# Mutations in a minibinder against an Acinetobacter Knr4/Smi1-like protein

The target is a Knr4/Smi1-like domain-containing protein from Acinetobacter.

Target sequence: MIIQKLKQHFINQNLRINQPTTLLEILKFEQKYEVKLPQIFKEYFILFNGTGEANFGDEGYSFFSLTEFRPTKDLKGLENFPHANCFVFSEFLLWVTAYAVKLDEYGNELGIYEICNTHNKVCHHFEEFISMIMTNNCDHLP

Starting binder sequence: MTKAQIEYKEIMKTVGDQLVENGVYMRDVKNKPQFKEFSRLQLELYRKFKSGTITKKDLEDFKKFLKSDKFKDLTGVDFSLYLN

Backbone model:
Amino acid sequence: MIIQKLKQHFINQNLRINQPTTLLEILKFEQKYEVKLPQIFKEYFILFNGTGEANFGDEGYSFFSLTEFRPTKDLKGLENFPHANCFVFSEFLLWVTAYAVKLDEYGNELGIYEICNTHNKVCHHFEEFISMIMTNNCDHLP
Amino acid sequence: MTKAQIEYKEIMKTVGDQLVENGVYMRDVKNKPQFKEFSRLQLELYRKFKSGTITKKDLEDFKKFLKSDKFKDLTGVDFSLYLN
């Protein structure tokens, strides 16, 4: 439900959105990175799959596709990021800030972390993050 | 939205599209001083956009930076070809 609302939110802004992915591609991703994705992220990739990097909604955020969704440890320039098991799913205004979800081994969300001059936890769940963006209630984000 | 807010969105769309077309990833250059200047300008300008106080002068100053040799060195893209 929330993922369809997010997708429609960007469609209503006339923003180009990605082609949805498949369960098979998610299983390949989970095997490659030895990770279990939370159900909400599986829904996100299957139903929406993001806007694409550098393709911003009115709130200044772009949302990544499955192929752009990468561990922080795999990304150049993030060597100082201190939190393990984090995957980047969004960026703000051309990487002024970016955001990663920390996962445990069971596919539970442990927090949403900012990637900027600081690396604080900004909220606990992806649903909270996307709700703040859809309601334009982003005062505590960057 | 005001005319300035509409123009801000158009500038950001142009910049994003050209970075993608040229295969430029801004995360790769975050440690450079030109990126730090870009980041500061972006945050300040976005706050004005959000509050509706963004002006034509703000946009001209932003475009001047985007067309500058600093930003060309940072991105490898000559935005004078794409921005008035």

All structures and binding effects described here are computed predictions, not experimental measurements.

## Round 1: D28P/K50N

Binder D28, in a loop, grazes target K76, while K50, in helix 2, lies lightly against target N136, C138 and D139. The double mutant is predicted to bind far more weakly and is discarded. It adopts a different pose, with P28 against target N117 and N50 hydrogen-bonded to the target N14 backbone. Proline may distort the loop, but the two effects cannot be separated.

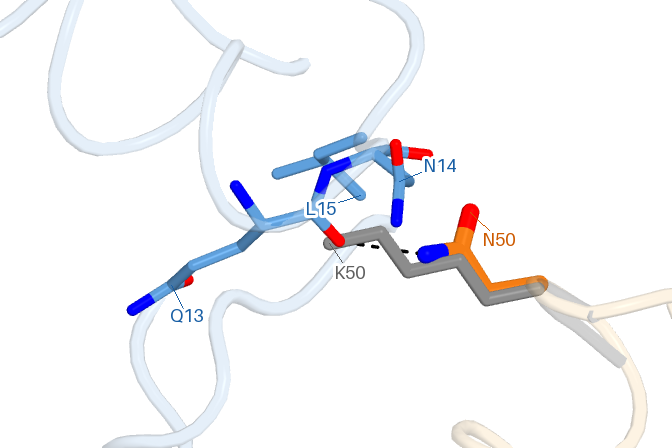
K50N near target Q13, N14 and L15, with the old binder laid onto the new pose (old side chain gray, new one orange, target residues blue). Only one of the repeated predictions is pictured each time, with dashes for its possible hydrogen bonds; the discussion ignores those that don't recur across predictions.

## Round 2: Y46F

In helix 2, binder Y46 rests against target E59, F92 and L93 and hydrogen-bonds to the E59 backbone. Removing its hydroxyl is predicted to improve binding, and Y46F is carried forward. F46 loses the hydrogen bond but keeps the packing and adds target G60. The site probably suits a plain aromatic ring, which has no polar group to strip of water.

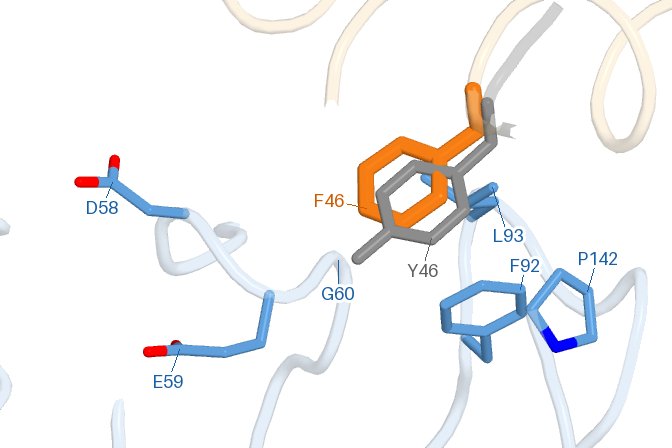
Y46F with target E59, G60, F92 and L93.

## Round 3: G16D

Binder G16, in helix 1, makes glancing contact with target A54 and L94. The aspartate variant underperforms the best design so far in silico and is dropped. D16 meets target A54 and F56, while binder Q42 loses its hydrogen bond to the target L93 backbone. A carboxylate beside these nonpolar residues may be costly and may nudge the binder out of position.

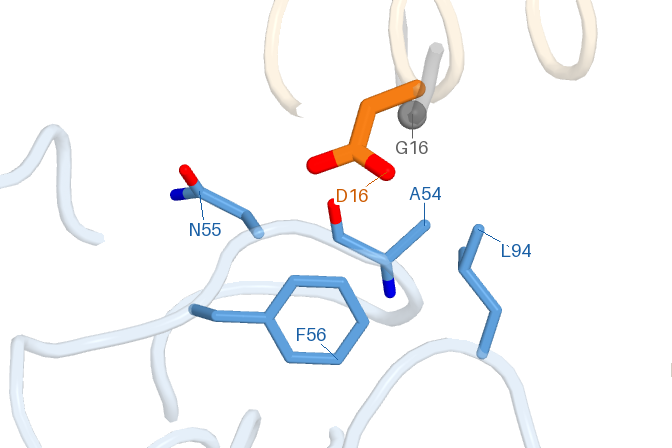
G16D with target A54, F56 and L94.

## Round 4: R27I/K50G

Binder loop residue R27 forms a salt bridge with target E53 and leans on L75 and W95; binder K50 just reaches target N136. The pair leaves the ranking essentially unchanged and is not kept. I27 contacts target G77, L78 and W95, and G50 has no lasting partner. The salt bridge appears dispensable, perhaps because nonpolar contact compensates.

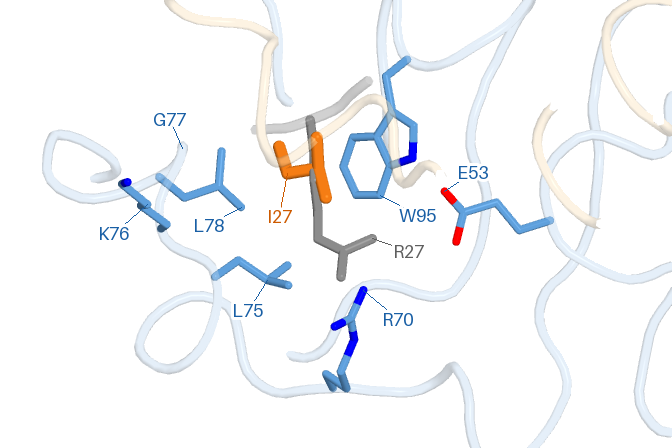
R27I with target E53, L75, G77, L78 and W95.

## Round 5: R47F

Binder R47, in helix 2, has no persistent contact with the target. Phenylalanine is expected neither to help nor to hurt, so arginine stays. F47 also finds no partner, which probably explains why so different a side chain matters so little.

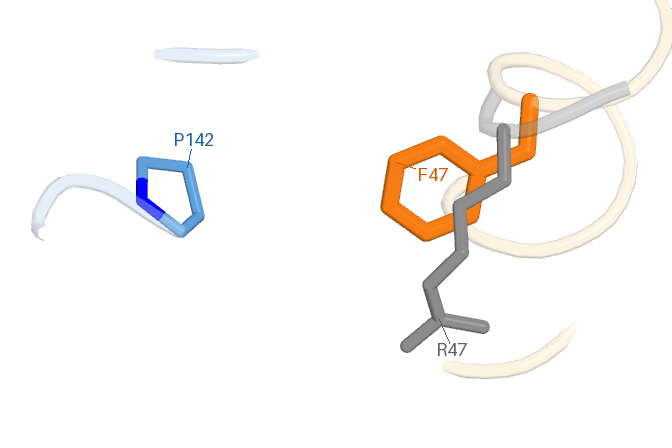
R47F near target P142.

## Round 6: V20Q

From helix 1, binder V20 brushes target E53 and A54. V20Q ranks about level with the best design so far and is not adopted. Q20 hydrogen-bonds to the target E53 backbone, but this bond may only replace one that water would supply.

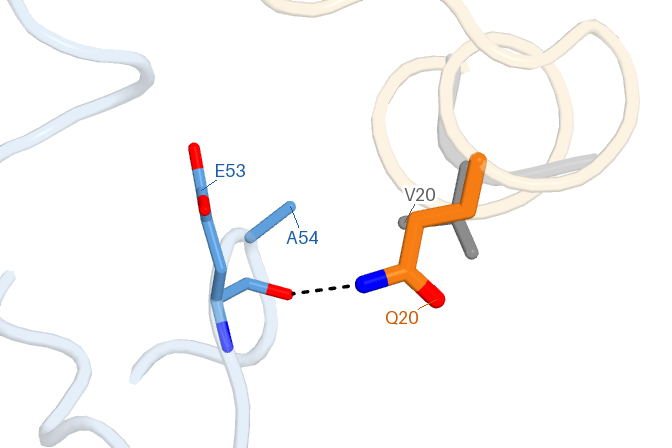
V20Q with target E53 and A54.

## Round 7: F46V

The ring of binder F46 covers target E59, G60, F92 and L93. Valine is predicted to impair binding severely, and F46 is retained. V46 reaches only F92 and L93. Together with round 2, this suggests that the position needs a side chain both nonpolar and large enough to span the patch.

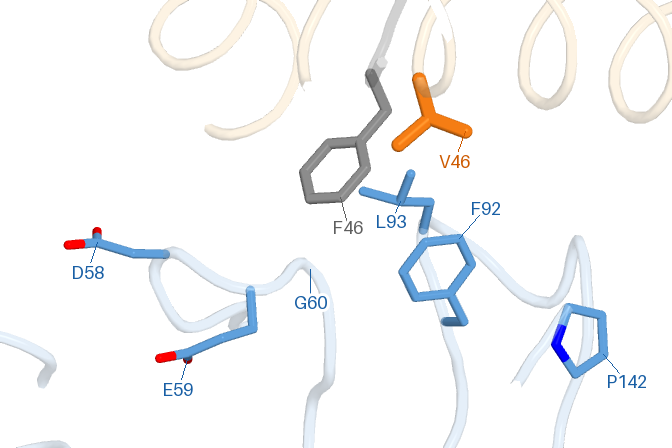
F46V with target E59, G60, F92 and L93.

## Round 8: Q42K

Binder Q42, in helix 2, hydrogen-bonds to the target L93 backbone and lies against V96. With lysine, the design is predicted to bind more tightly and becomes the best design so far. K42 bonds to the backbones of both L93 and L94, probably offering its ammonium group to their carbonyls. This apparently outweighs two changes elsewhere: binder M12 loses contact with target L94, and binder R27 approaches the like-charged target R70.

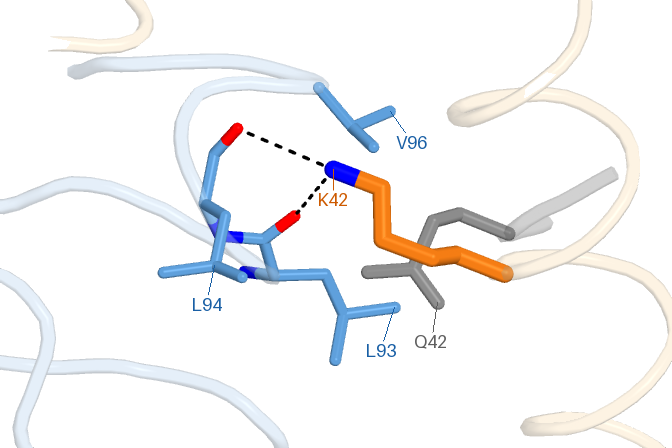
Q42K with target L93, L94 and V96.

## Round 9: L19M/F49I

Binder L19, in helix 1, sits against target L94, and F49, in helix 2, skims target D58. The combination ranks far worse and is set aside. Neither new residue holds a target contact, and a salt bridge from binder D17 to target R16 disappears, although binder M12 and K42 gain packing. Poorer enclosure of L94 or disturbed packing within the binder could be responsible; neither mutation is tested alone.

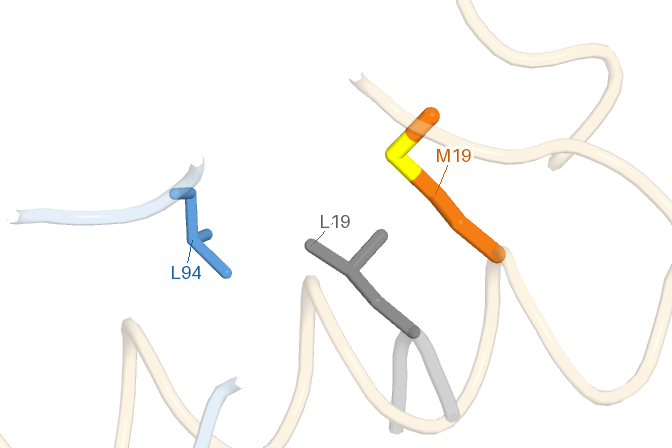
L19M with target L94.

## Round 10: K9E

In helix 1, binder K9 makes a salt bridge with target D58. Reversing its charge is expected to hurt badly, so lysine remains. The variant cannot be placed reliably on the target, leaving its contacts unknown. A likely cause is that attraction to D58 becomes repulsion.

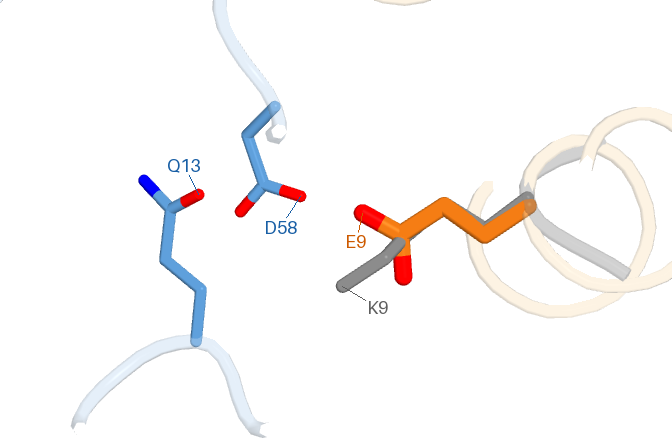
K9E with target Q13 and D58, the variant laid onto the earlier design's pose.

## Round 11: M26S/K30F

In the binder loop, M26 contacts target L94 and W95, while K30 only grazes target W95 and I115. This variant outperforms the best design so far in silico, and both mutations are carried forward. S26 just reaches target K76, whereas F30 settles against L78 and W95. Binder M12 and V15 gain contact with target L94, and V20 with target E53. Binder R27 leaves both target E53 and R70, and the salt bridge from binder D17 to target R16 is lost. An aromatic ring plausibly suits the L78–W95 surface, but this round cannot divide the credit.

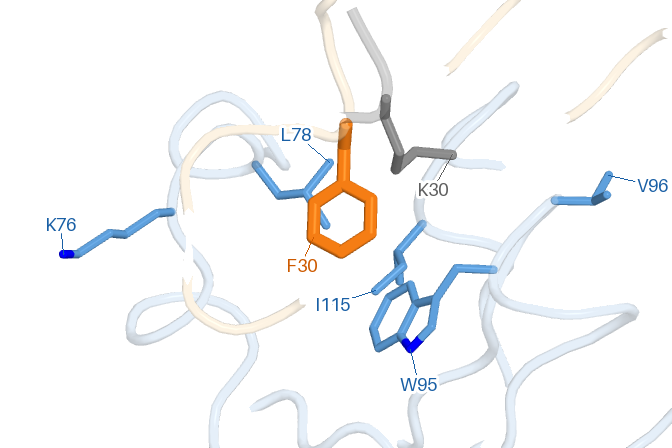
K30F with target L78, W95 and I115.

## Round 12: D28Q/L43F

Binder D28 lightly contacts target K76 and G77, and L43, in helix 2, nestles against target F92 and V96. Together the mutations are predicted to impair binding, and neither is kept. Q28 lies closer against K76 and G77, but F43 loses V96. Binder Y25 gains hydrogen bonds to target A54 and E91, while binder F35 leaves target W95 and binder N31 loses its bond to the target G77 backbone. The larger ring may shift the helix, though D28Q could also contribute.

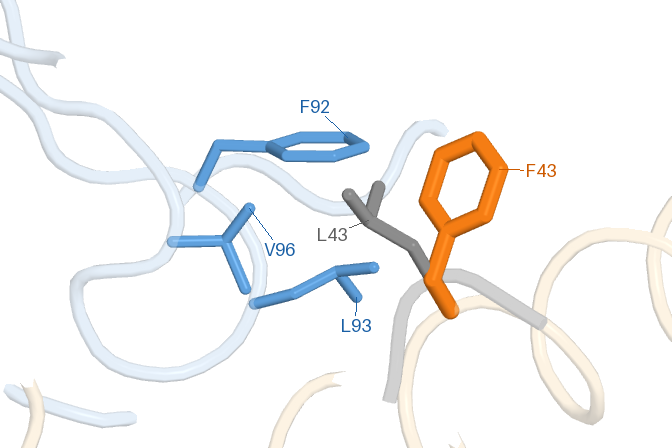
L43F with target F92, L93 and V96.

## Round 13: K13M

Binder K13, in helix 1, lacks a regular target partner. Methionine makes no appreciable difference to predicted binding and is not retained. M13 brushes target R16, and binder D17 regains its salt bridge to that residue, suggesting that this edge of the interface contributes little.

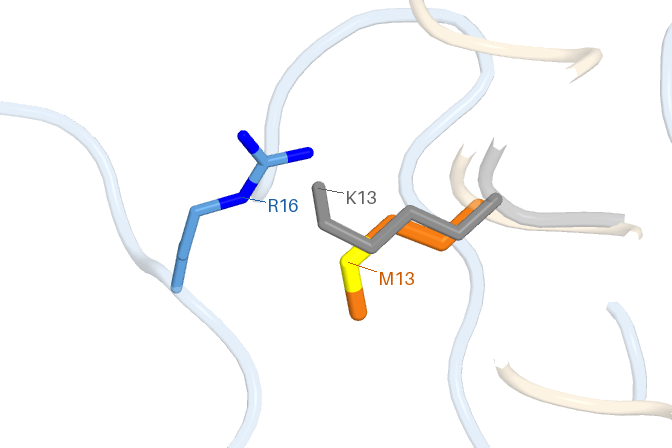
K13M with target R16.

## Round 14: F35K

Binder F35, in helix 2, lies against target W95. The lysine variant ranks worse, so F35 stays. K35 hardly reaches W95, and binder Y25, F30 and N31 lose contacts with target L94, L78 and G77, respectively. New hydrogen bonds from binder R47 and K50 do not appear to compensate. The ring probably both covers W95 and supports the neighboring binder loop.

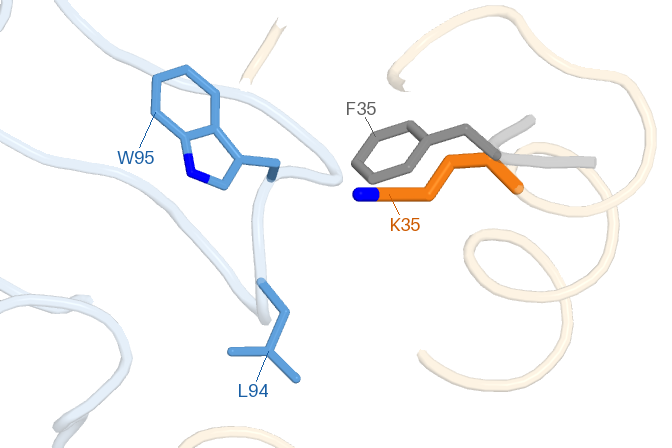
F35K with target L94 and W95.

## Round 15: F30S

Binder F30 bridges target L78 and W95. Serine is predicted to impair binding greatly and is rejected. S30 keeps W95 but not L78; binder F35 also loses target W95, and binder N31 its bond to target G77, despite new contacts from binder Y25 and R27. This single mutation shows that F30 matters in the model, probably because its bulk holds this cluster together.

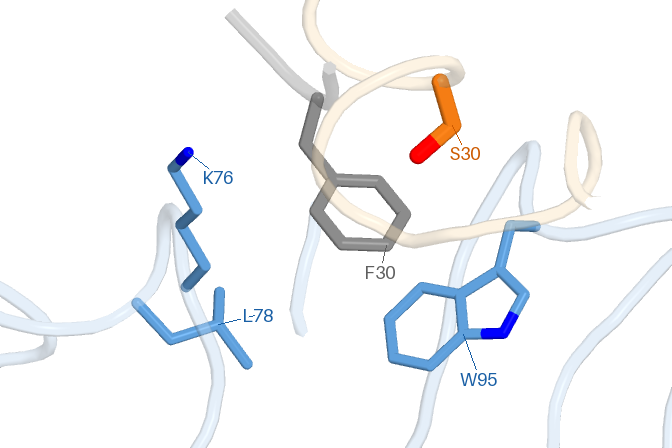
F30S with target K76, L78 and W95.

## Round 16: F38L/F46Y

In helix 2, binder F38 is in marginal contact with target L94, and F46 spans target E59, G60, F92 and L93. The double mutant underperforms by a wide margin in silico and is discarded. L38 has no stable target contact, while Y46 recovers the E59 backbone bond and loses G60. Binder V15, F30 and N31 also lose contacts. Round 2 suggests that tyrosine explains part of the decline, and the smaller L38 may loosen the binder's core.

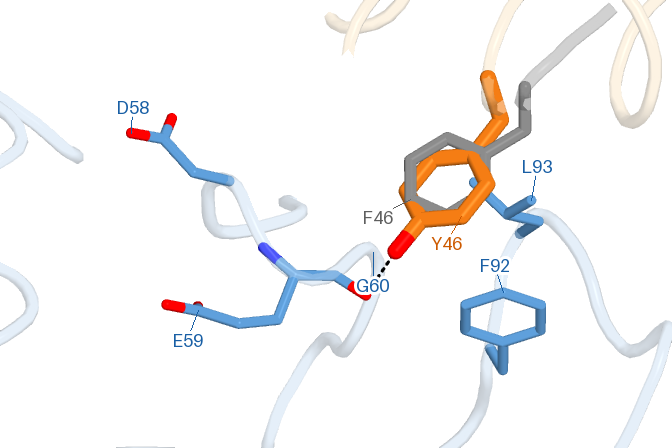
F46Y with target E59, G60, F92 and L93.

## The final design

The best design overall comes from round 11 and carries M26S/K30F/Q42K/Y46F. It ranks far better than the starting binder, and its interface is predicted with confidence.

Final binder sequence: MTKAQIEYKEIMKTVGDQLVENGVYSRDVFNKPQFKEFSRLKLELFRKFKSGTITKKDLEDFKKFLKSDKFKDLTGVDFSLYLN

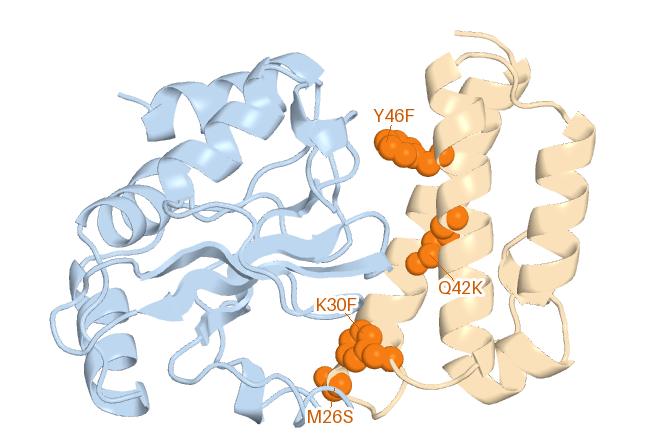
The final complex, with the target pale blue, the binder pale orange and side chains that differ from the start as orange spheres.

## What the target wants from a binder

The predictions favor nonpolar coverage of target F92 through V96 and nearby L78. At binder position 46, phenylalanine is preferred to both tyrosine and valine. Binder F30 and F35 supply aromatic rings around target W95. In the final model, binder M12, V15 and Y25 surround target L94, and L43 meets target F92 and V96, although these residues are not tested individually.

Two binder lysines provide the favored polar contacts: K9 pairs with target D58, and K42 bonds to the target L93 and L94 backbones. Binder positions 13, 20 and 47 tolerate the substitutions tried without predicted gain, and salt bridges to target E53 and R16 appear optional.

The predictions argue against acidic residues at binder positions 9 and 16, a small side chain at 30 or 46, and lysine at 35. D28P/K50N, L19M/F49I, D28Q/L43F and F38L/F46Y are disfavored as pairs. An added hydrogen bond alone is a poor guide, since several variants gain one yet rank no better.